# Fitting a minibinder to EthD

A methionine with two acidic neighbours marks the binding site on the target, the ethyl tert-butyl ether degradation protein EthD from Pontibacillus. An 86-residue minibinder faces this site with its second and fourth helices. All structures here are computed, and binding effects are judged from those models rather than measured.

Target sequence: MAKILVMYPQPTDKQKFKDQHEEVHLPLVNSVEGVKDIVIHSVSQTVNVKEDVYLVVEIEFDNQEILQQALSSEQWQKVQADVDNLMEYLTEAPSMIITQ

Starting binder: SREERERLREAERLLEEMAEKVERGEDGKDPYYRAVSVMNRMKSRELRALLIFIEDLHERYVKKPDPHPKIVFGLGVALAVVRLKL

Substitutions always refer to the binder. Each mutant is made from, and compared with, the working design, meaning the best so far.

## Mutant 1: L84F

Binder L84, on helix 4, rests against target Q68 and I98. Does L84F cost us any predicted binding?

Prediction: Yes, binding weakens, and the starting design stays. No reliable bound model emerges, so the new contacts are unknown. A rigid ring may fit this spot less well than leucine does.

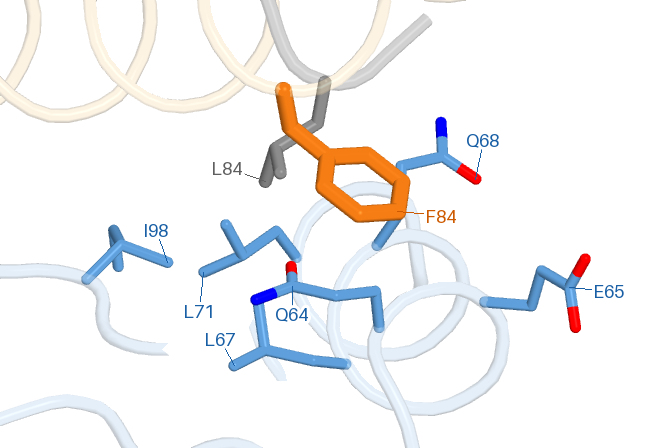
L84F near target L67, Q68, L71 and I98, with the old side chain gray, the new one orange and target residues blue. The close-ups each come from a single predicted structure, whose polar contacts are dashed; some don't hold up in repeat predictions, and the text doesn't count them.

## Mutant 2: K70R+F73V

On helix 4, K70 touches target D84 and M87 and forms a salt bridge with E88, while binder F73 meets target Q80, V83, M87 and P94. Is K70R+F73V enhancing, neutral or detrimental for modelled affinity?

Prediction: Detrimental, and the pair is set aside. The binder cannot be placed with confidence. Arginine keeps the positive charge, so the smaller hydrophobic surface of valine is a plausible cause, though neither substitution is tested alone.

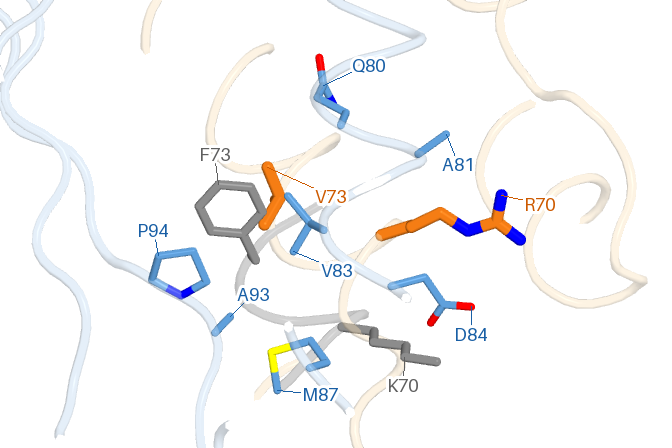
K70R+F73V beside target Q80, V83, D84, M87 and P94.

## Mutant 3: K29N

Binder K29, on helix 2, lies against target A81. True or false: K29N would cost some predicted binding?

Prediction: False; it gains binding, and K29N enters the working design. Asparagine keeps the contact with target A81 and adds a hydrogen bond to D84. Its short amide seems better placed to meet that carboxylate than the long lysine is.

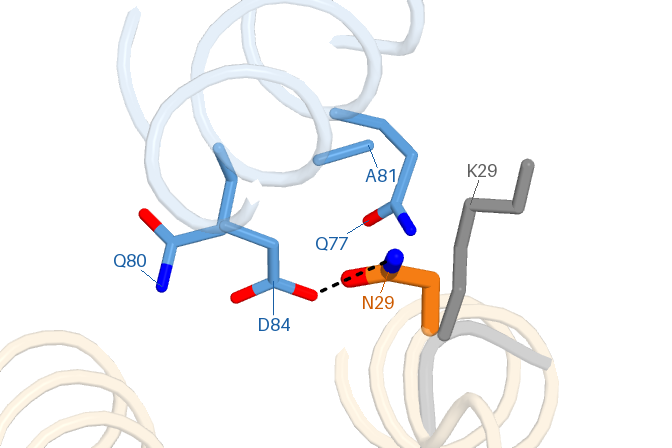
K29N beside target Q77, Q80, A81 and D84.

## Mutant 4: Y33H+L84T

Y33 on helix 2 contacts target E74 and Q77, and binder L84 contacts target Q68 and I98. How does Y33H+L84T affect the modelled bound state?

Prediction: It is strongly destabilised, and neither substitution is kept. There is no dependable pose to inspect. Short, polar threonine may cover target I98 poorly, but histidine could also contribute.

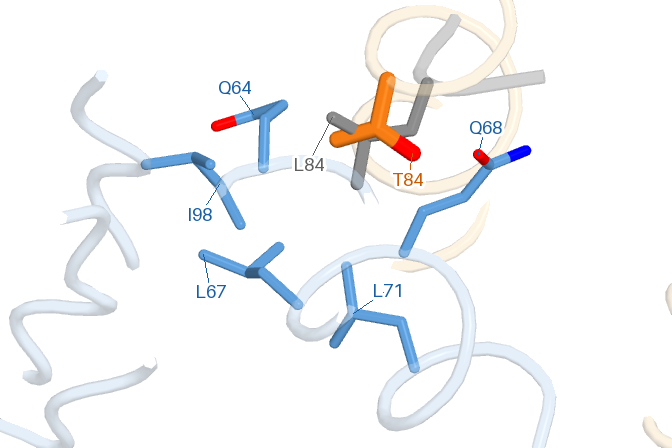
L84T near target L67, Q68, L71 and I98.

## Mutant 5: K70Y

Binder K70 runs alongside target D84 and M87 and pairs with E88. Does K70Y improve complementarity?

Prediction: No, binding worsens greatly, so lysine stays. The mutant's placement is uncertain. Tyrosine removes a positive charge beside two target acids and puts a bulky ring in place of a flexible chain, and both changes may matter.

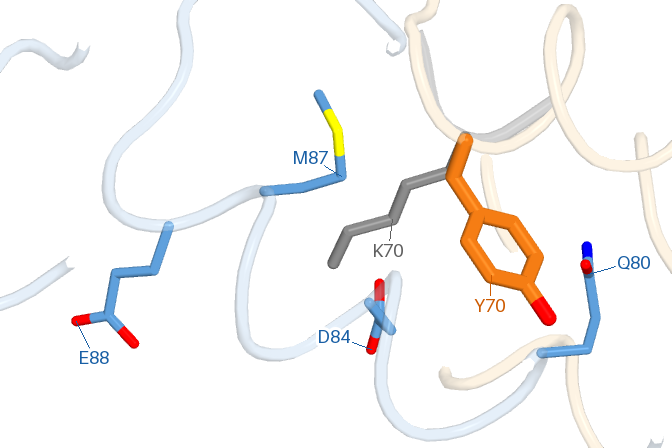
K70Y beside target D84, M87 and E88.

## Mutant 6: P69L+F73Q

P69 on helix 4 touches target loop residues E92 and A93, and binder F73 covers target Q80, V83, M87 and P94. Could you say whether P69L+F73Q is a favourable change?

Prediction: No, it is highly unfavourable and is dropped. No trustworthy complex results. Polar glutamine probably suits the largely hydrophobic patch less well than a ring does, although leucine's share cannot be separated.

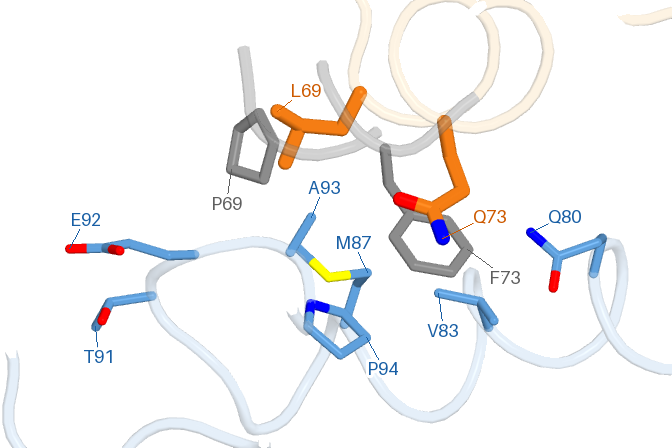
P69L+F73Q near target V83, M87, E92, A93 and P94.

## Mutant 7: N40D+K85M

In the working design, N40 on helix 2 hydrogen-bonds to the backbone of target S72. K85 on helix 4 touches target Q68 and also hydrogen-bonds to S72. Does N40D+K85M cost any predicted binding?

Prediction: No real cost; binding roughly holds, but the working design stays as it is. D40 only grazes target Q68 and S72, while M85 keeps the Q68 contact. Binder P69 leaves target E92 and A93, and binder K70 loses its salt bridge. The contacts do not explain why these losses are tolerated.

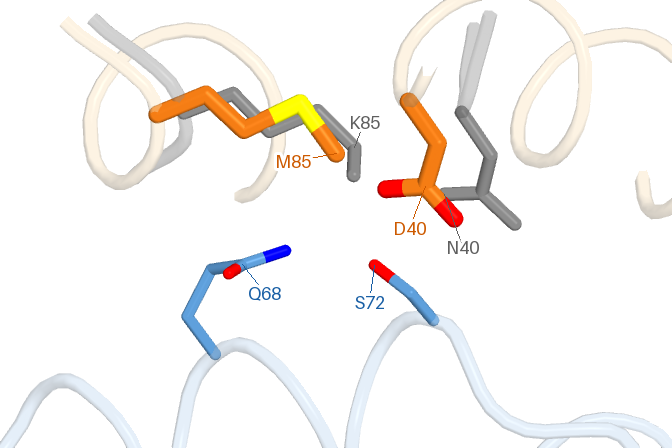
N40D+K85M beside target Q68 and S72.

## Mutant 8: F73W

Binder F73 sits against target Q80, V83, M87 and P94. Would you class F73W as enhancing, neutral or detrimental for computed affinity?

Prediction: Strongly enhancing, and F73W is carried forward. Tryptophan retains target V83, M87 and P94, reaches M96 on a strand, and hydrogen-bonds to Q80. Binder V72 also gains contact with target A93, and binder L84 with target L67. The indole probably suits this patch because it combines a broader hydrophobic face with a hydrogen-bond donor.

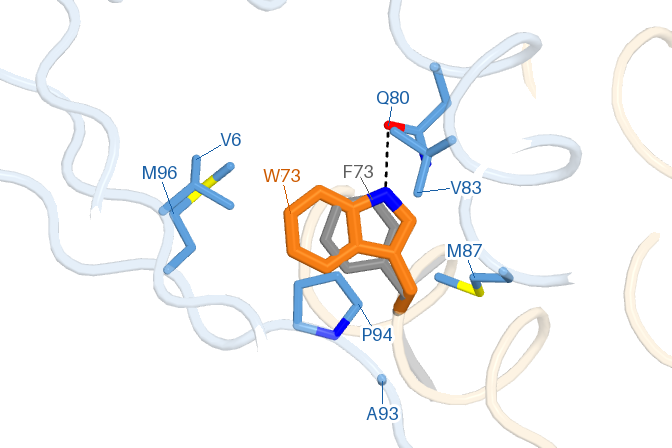
F73W among target Q80, V83, M87, P94 and M96.

## Mutant 9: S37R+V81I

S37 on helix 2 has no consistent target contact, and V81 on helix 4 touches target L71. True or false: S37R+V81I would cost some predicted binding?

Prediction: False; it gains binding, and both substitutions are kept. R37 finds no steady partner either, I81 still meets target L71, and binder L84 loses target L67. Arginine might be drawn to the acidic target from a distance, or isoleucine might fill more space, but the contacts leave the gain unexplained.

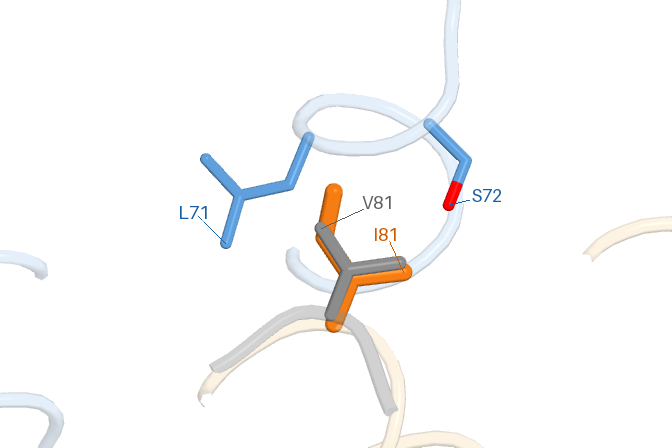
V81I beside target L71 and S72.

## Mutant 10: Y33S+P69M

Binder Y33 lies against target E74 and Q77, and binder P69 against target E92 and A93. How would you characterise the impact of Y33S+P69M on the modelled bound state?

Prediction: It is stabilised, and both join the working design. M69 spreads across target M87, L90, T91, E92 and A93. S33 keeps only target Q77, while binder R37 now forms a salt bridge with target E74. Binder N40 gains a hydrogen bond to the target S72 backbone, and W73 reaches target S95, though binder V72 loses target A93.

Flexible methionine seems to follow the loop well, and serine may clear room for the arginine. Neither can take the credit alone.

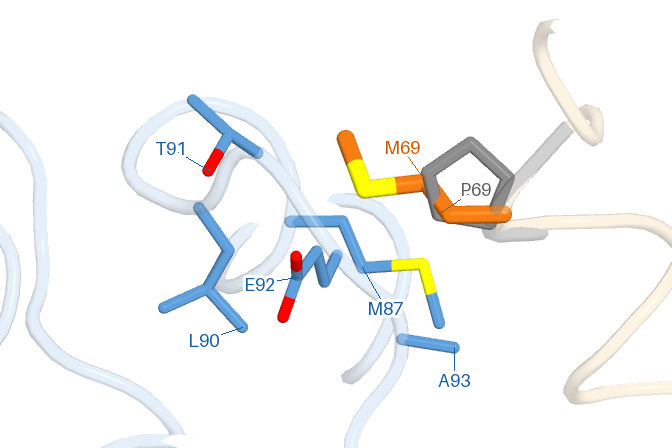
P69M beside target M87, L90, T91, E92 and A93.

## Mutant 11: K70G

Binder K70 still touches target D84 and M87 and bridges to E88. Does K70G improve the fit at the interface?

Prediction: No, binding worsens, and lysine is retained. Glycine merely brushes target M87. Binder W73 loses target S95 and binder K85 loses a hydrogen bond to target Q68, although V72 regains target A93. Since tyrosine also does worse here, the position appears to need both reach and positive charge.

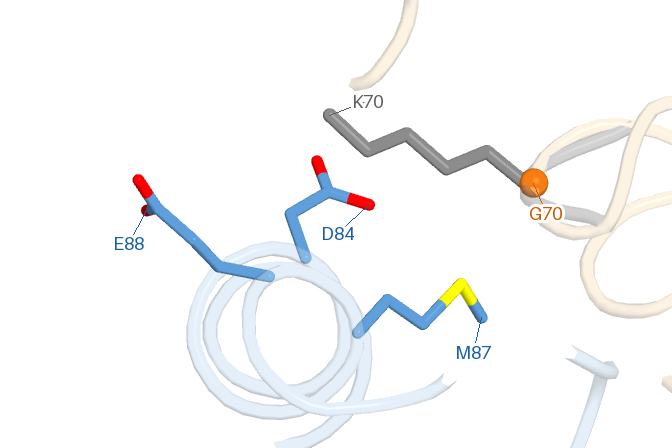
K70G beside target D84, M87 and E88.

## Mutant 12: R37I+L84M

Binder R37 pairs with target E74, and binder L84 now touches target L67, Q68 and I98. Could you say whether R37I+L84M favours predicted binding?

Prediction: No, it is unfavourable and is not kept. I37 has no lasting target contact, whereas M84 keeps leucine's partners and adds target L71. Binder V77 loses target Q80, and K85 loses its hydrogen bond to target Q68. The missing salt bridge may outweigh the added packing, or methionine may itself disturb helix 4.

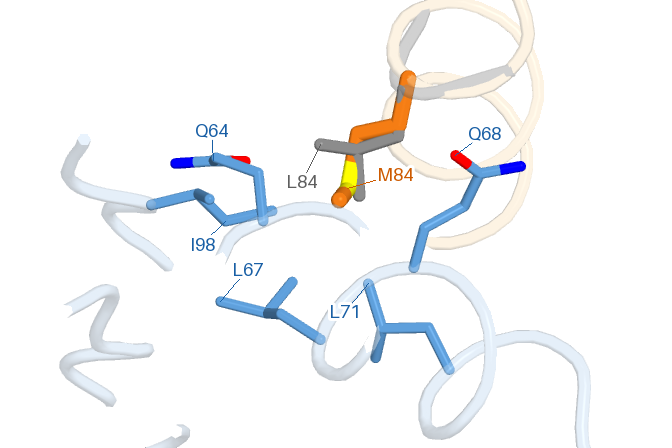
L84M near target L67, Q68, L71 and I98.

## Mutant 13: N29L+I81Y

Binder N29 touches target A81 and hydrogen-bonds to D84, while binder I81 meets target L71. Does N29L+I81Y cost us any predicted binding?

Prediction: Yes, a great deal, and the working design stands. The models give no convincing arrangement. Leucine cannot supply asparagine's hydrogen bond, and tyrosine may be too large beside target L71, so either could be responsible.

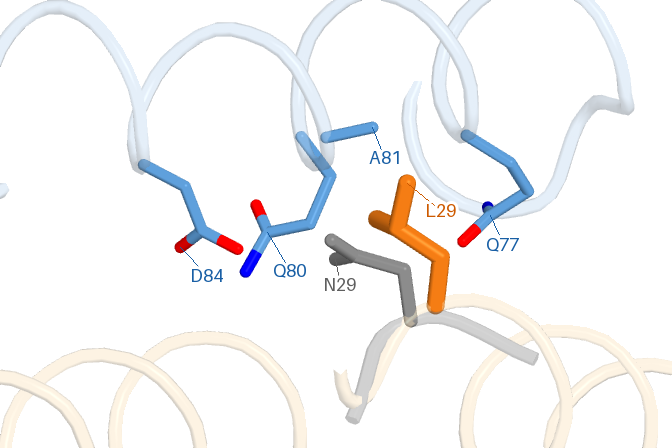
N29L, laid onto the working design's pose, near target Q77, Q80, A81 and D84.

## Mutant 14: Y32T+I81V

Y32 on helix 2 leans on target Q80, and binder I81 on target L71. Is the effect of Y32T+I81V on modelled affinity enhancing, neutral or detrimental?

Prediction: Detrimental, so the pair is left out. T32 loses target Q80 and only skims Q77, while V81 still reaches target L71. Binder K85 loses its hydrogen bond to target Q68. Threonine is probably too short to replace the tyrosine ring.

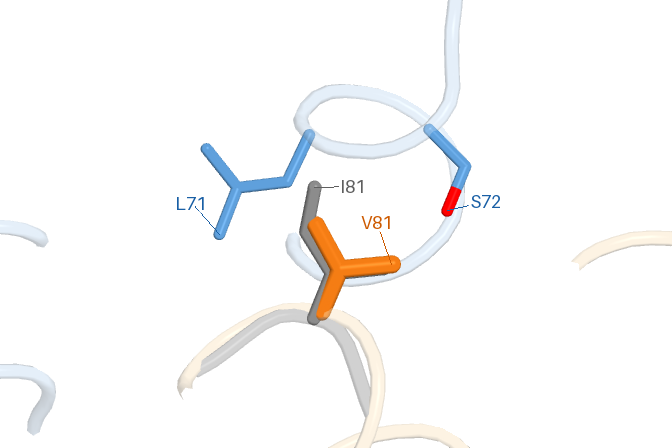
I81V beside target L71 and S72.

## Mutant 15: N29K+V77H

Binder N29 engages target A81 and D84, and V77 on helix 4 touches target Q80. True or false: N29K+V77H would cost some predicted binding?

Prediction: True, much is lost, and neither is kept. The bound geometry is unresolved. Lysine undoes the helpful substitution of mutant 3, and histidine may add crowding near target Q80, though its own effect is not isolated.

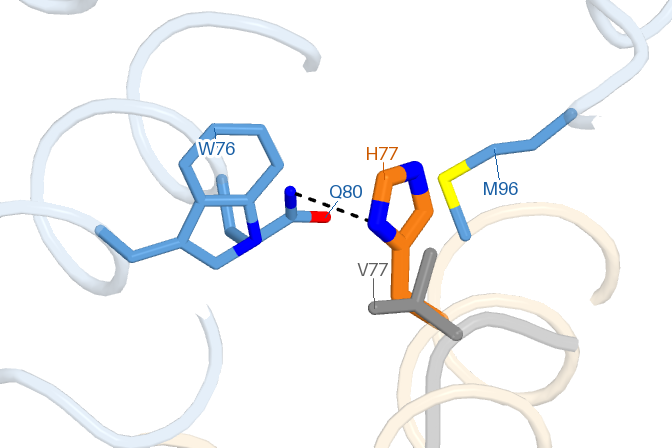
V77H near target W76, Q80 and M96.

## Mutant 16: I81V

Binder I81 rests on target L71. What does I81V alone do to the modelled bound state?

Prediction: It is essentially unaltered, and the working design keeps isoleucine. Valine maintains the contact, binder V72 picks up target A93, and binder K85 moves its hydrogen bond from target Q68 to S72. This points to Y32T as the main cost in mutant 14. It also suggests that S37R matters more in mutant 9, although the surrounding sequence differs there.

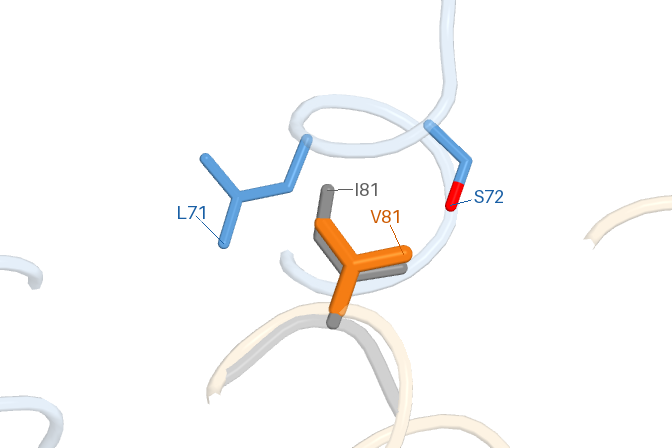
I81V with target L71 and S72.

## Mutant 17: M69I+W73Q

Binder M69 covers target M87 and the loop from L90 to A93. Binder W73 hydrogen-bonds to target Q80 and contacts V83, M87, P94, S95 and M96. Does M69I+W73Q improve complementarity?

Prediction: No, binding worsens sharply, and the pair is discarded. No pose is firm enough to show contacts. Glutamine can form hydrogen bonds but lacks the indole's broad face, and branched isoleucine may follow the loop less well than methionine.

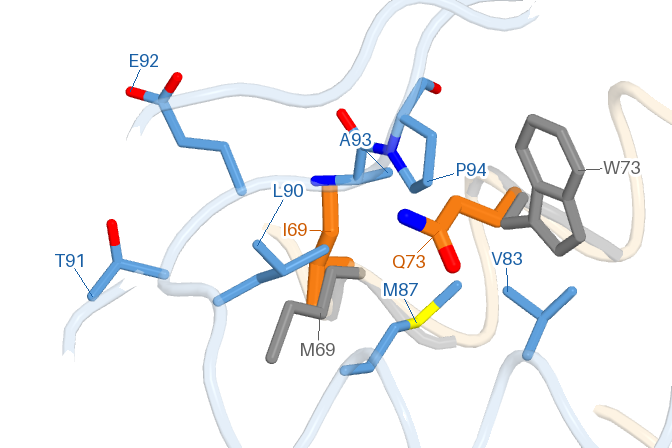
M69I+W73Q, laid onto the working design's pose, near target V83, M87, L90, A93 and P94.

## What this target wants from a binder

The best design carries K29N+Y33S+S37R+P69M+F73W+V81I. Its interface is modelled with confidence, and it is predicted to bind far better than the start.

Final binder: SREERERLREAERLLEEMAEKVERGEDGNDPYSRAVRVMNRMKSRELRALLIFIEDLHERYVKKPDPHMKIVWGLGVALAIVRLKL

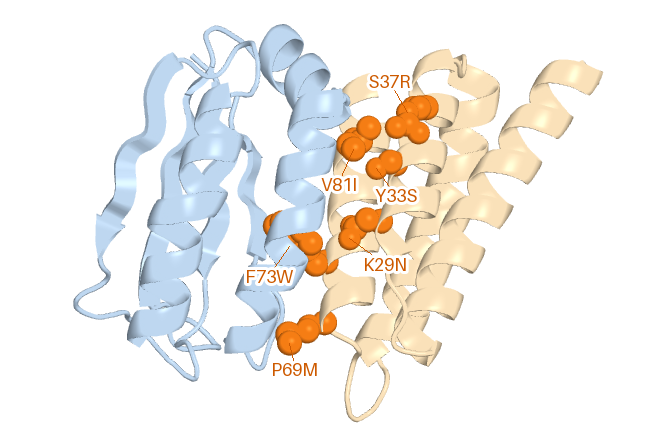
The whole final complex, with the target pale blue, the binder pale orange and side chains that differ from the start as orange spheres.

The predictions favour an interface centred on target M87, which binder positions 69, 70 and 73 all touch. The clearest preference is tryptophan at 73, covering the hydrophobic patch while hydrogen-bonding to target Q80. Lysine suits 70, beside target D84 and E88. Methionine at 69 lies along the target loop, though its benefit is seen only together with serine at 33.

Further along helix 4, the models favour modest aliphatic side chains: valine at 77, isoleucine or valine at 81 against target L71, and leucine at 84 against target I98. On helix 2 they favour asparagine at 29 for target D84 and tyrosine at 32 for target Q80. Less certainly, they favour arginine at 37 for target E74, with a small neighbour at 33.

The predictions argue against tyrosine or glycine at 70, phenylalanine at 84 and a return to lysine at 29. Paired substitutions also caution against small or polar replacements for the rings at 32 and 73, and against introducing rings at 77 or 81.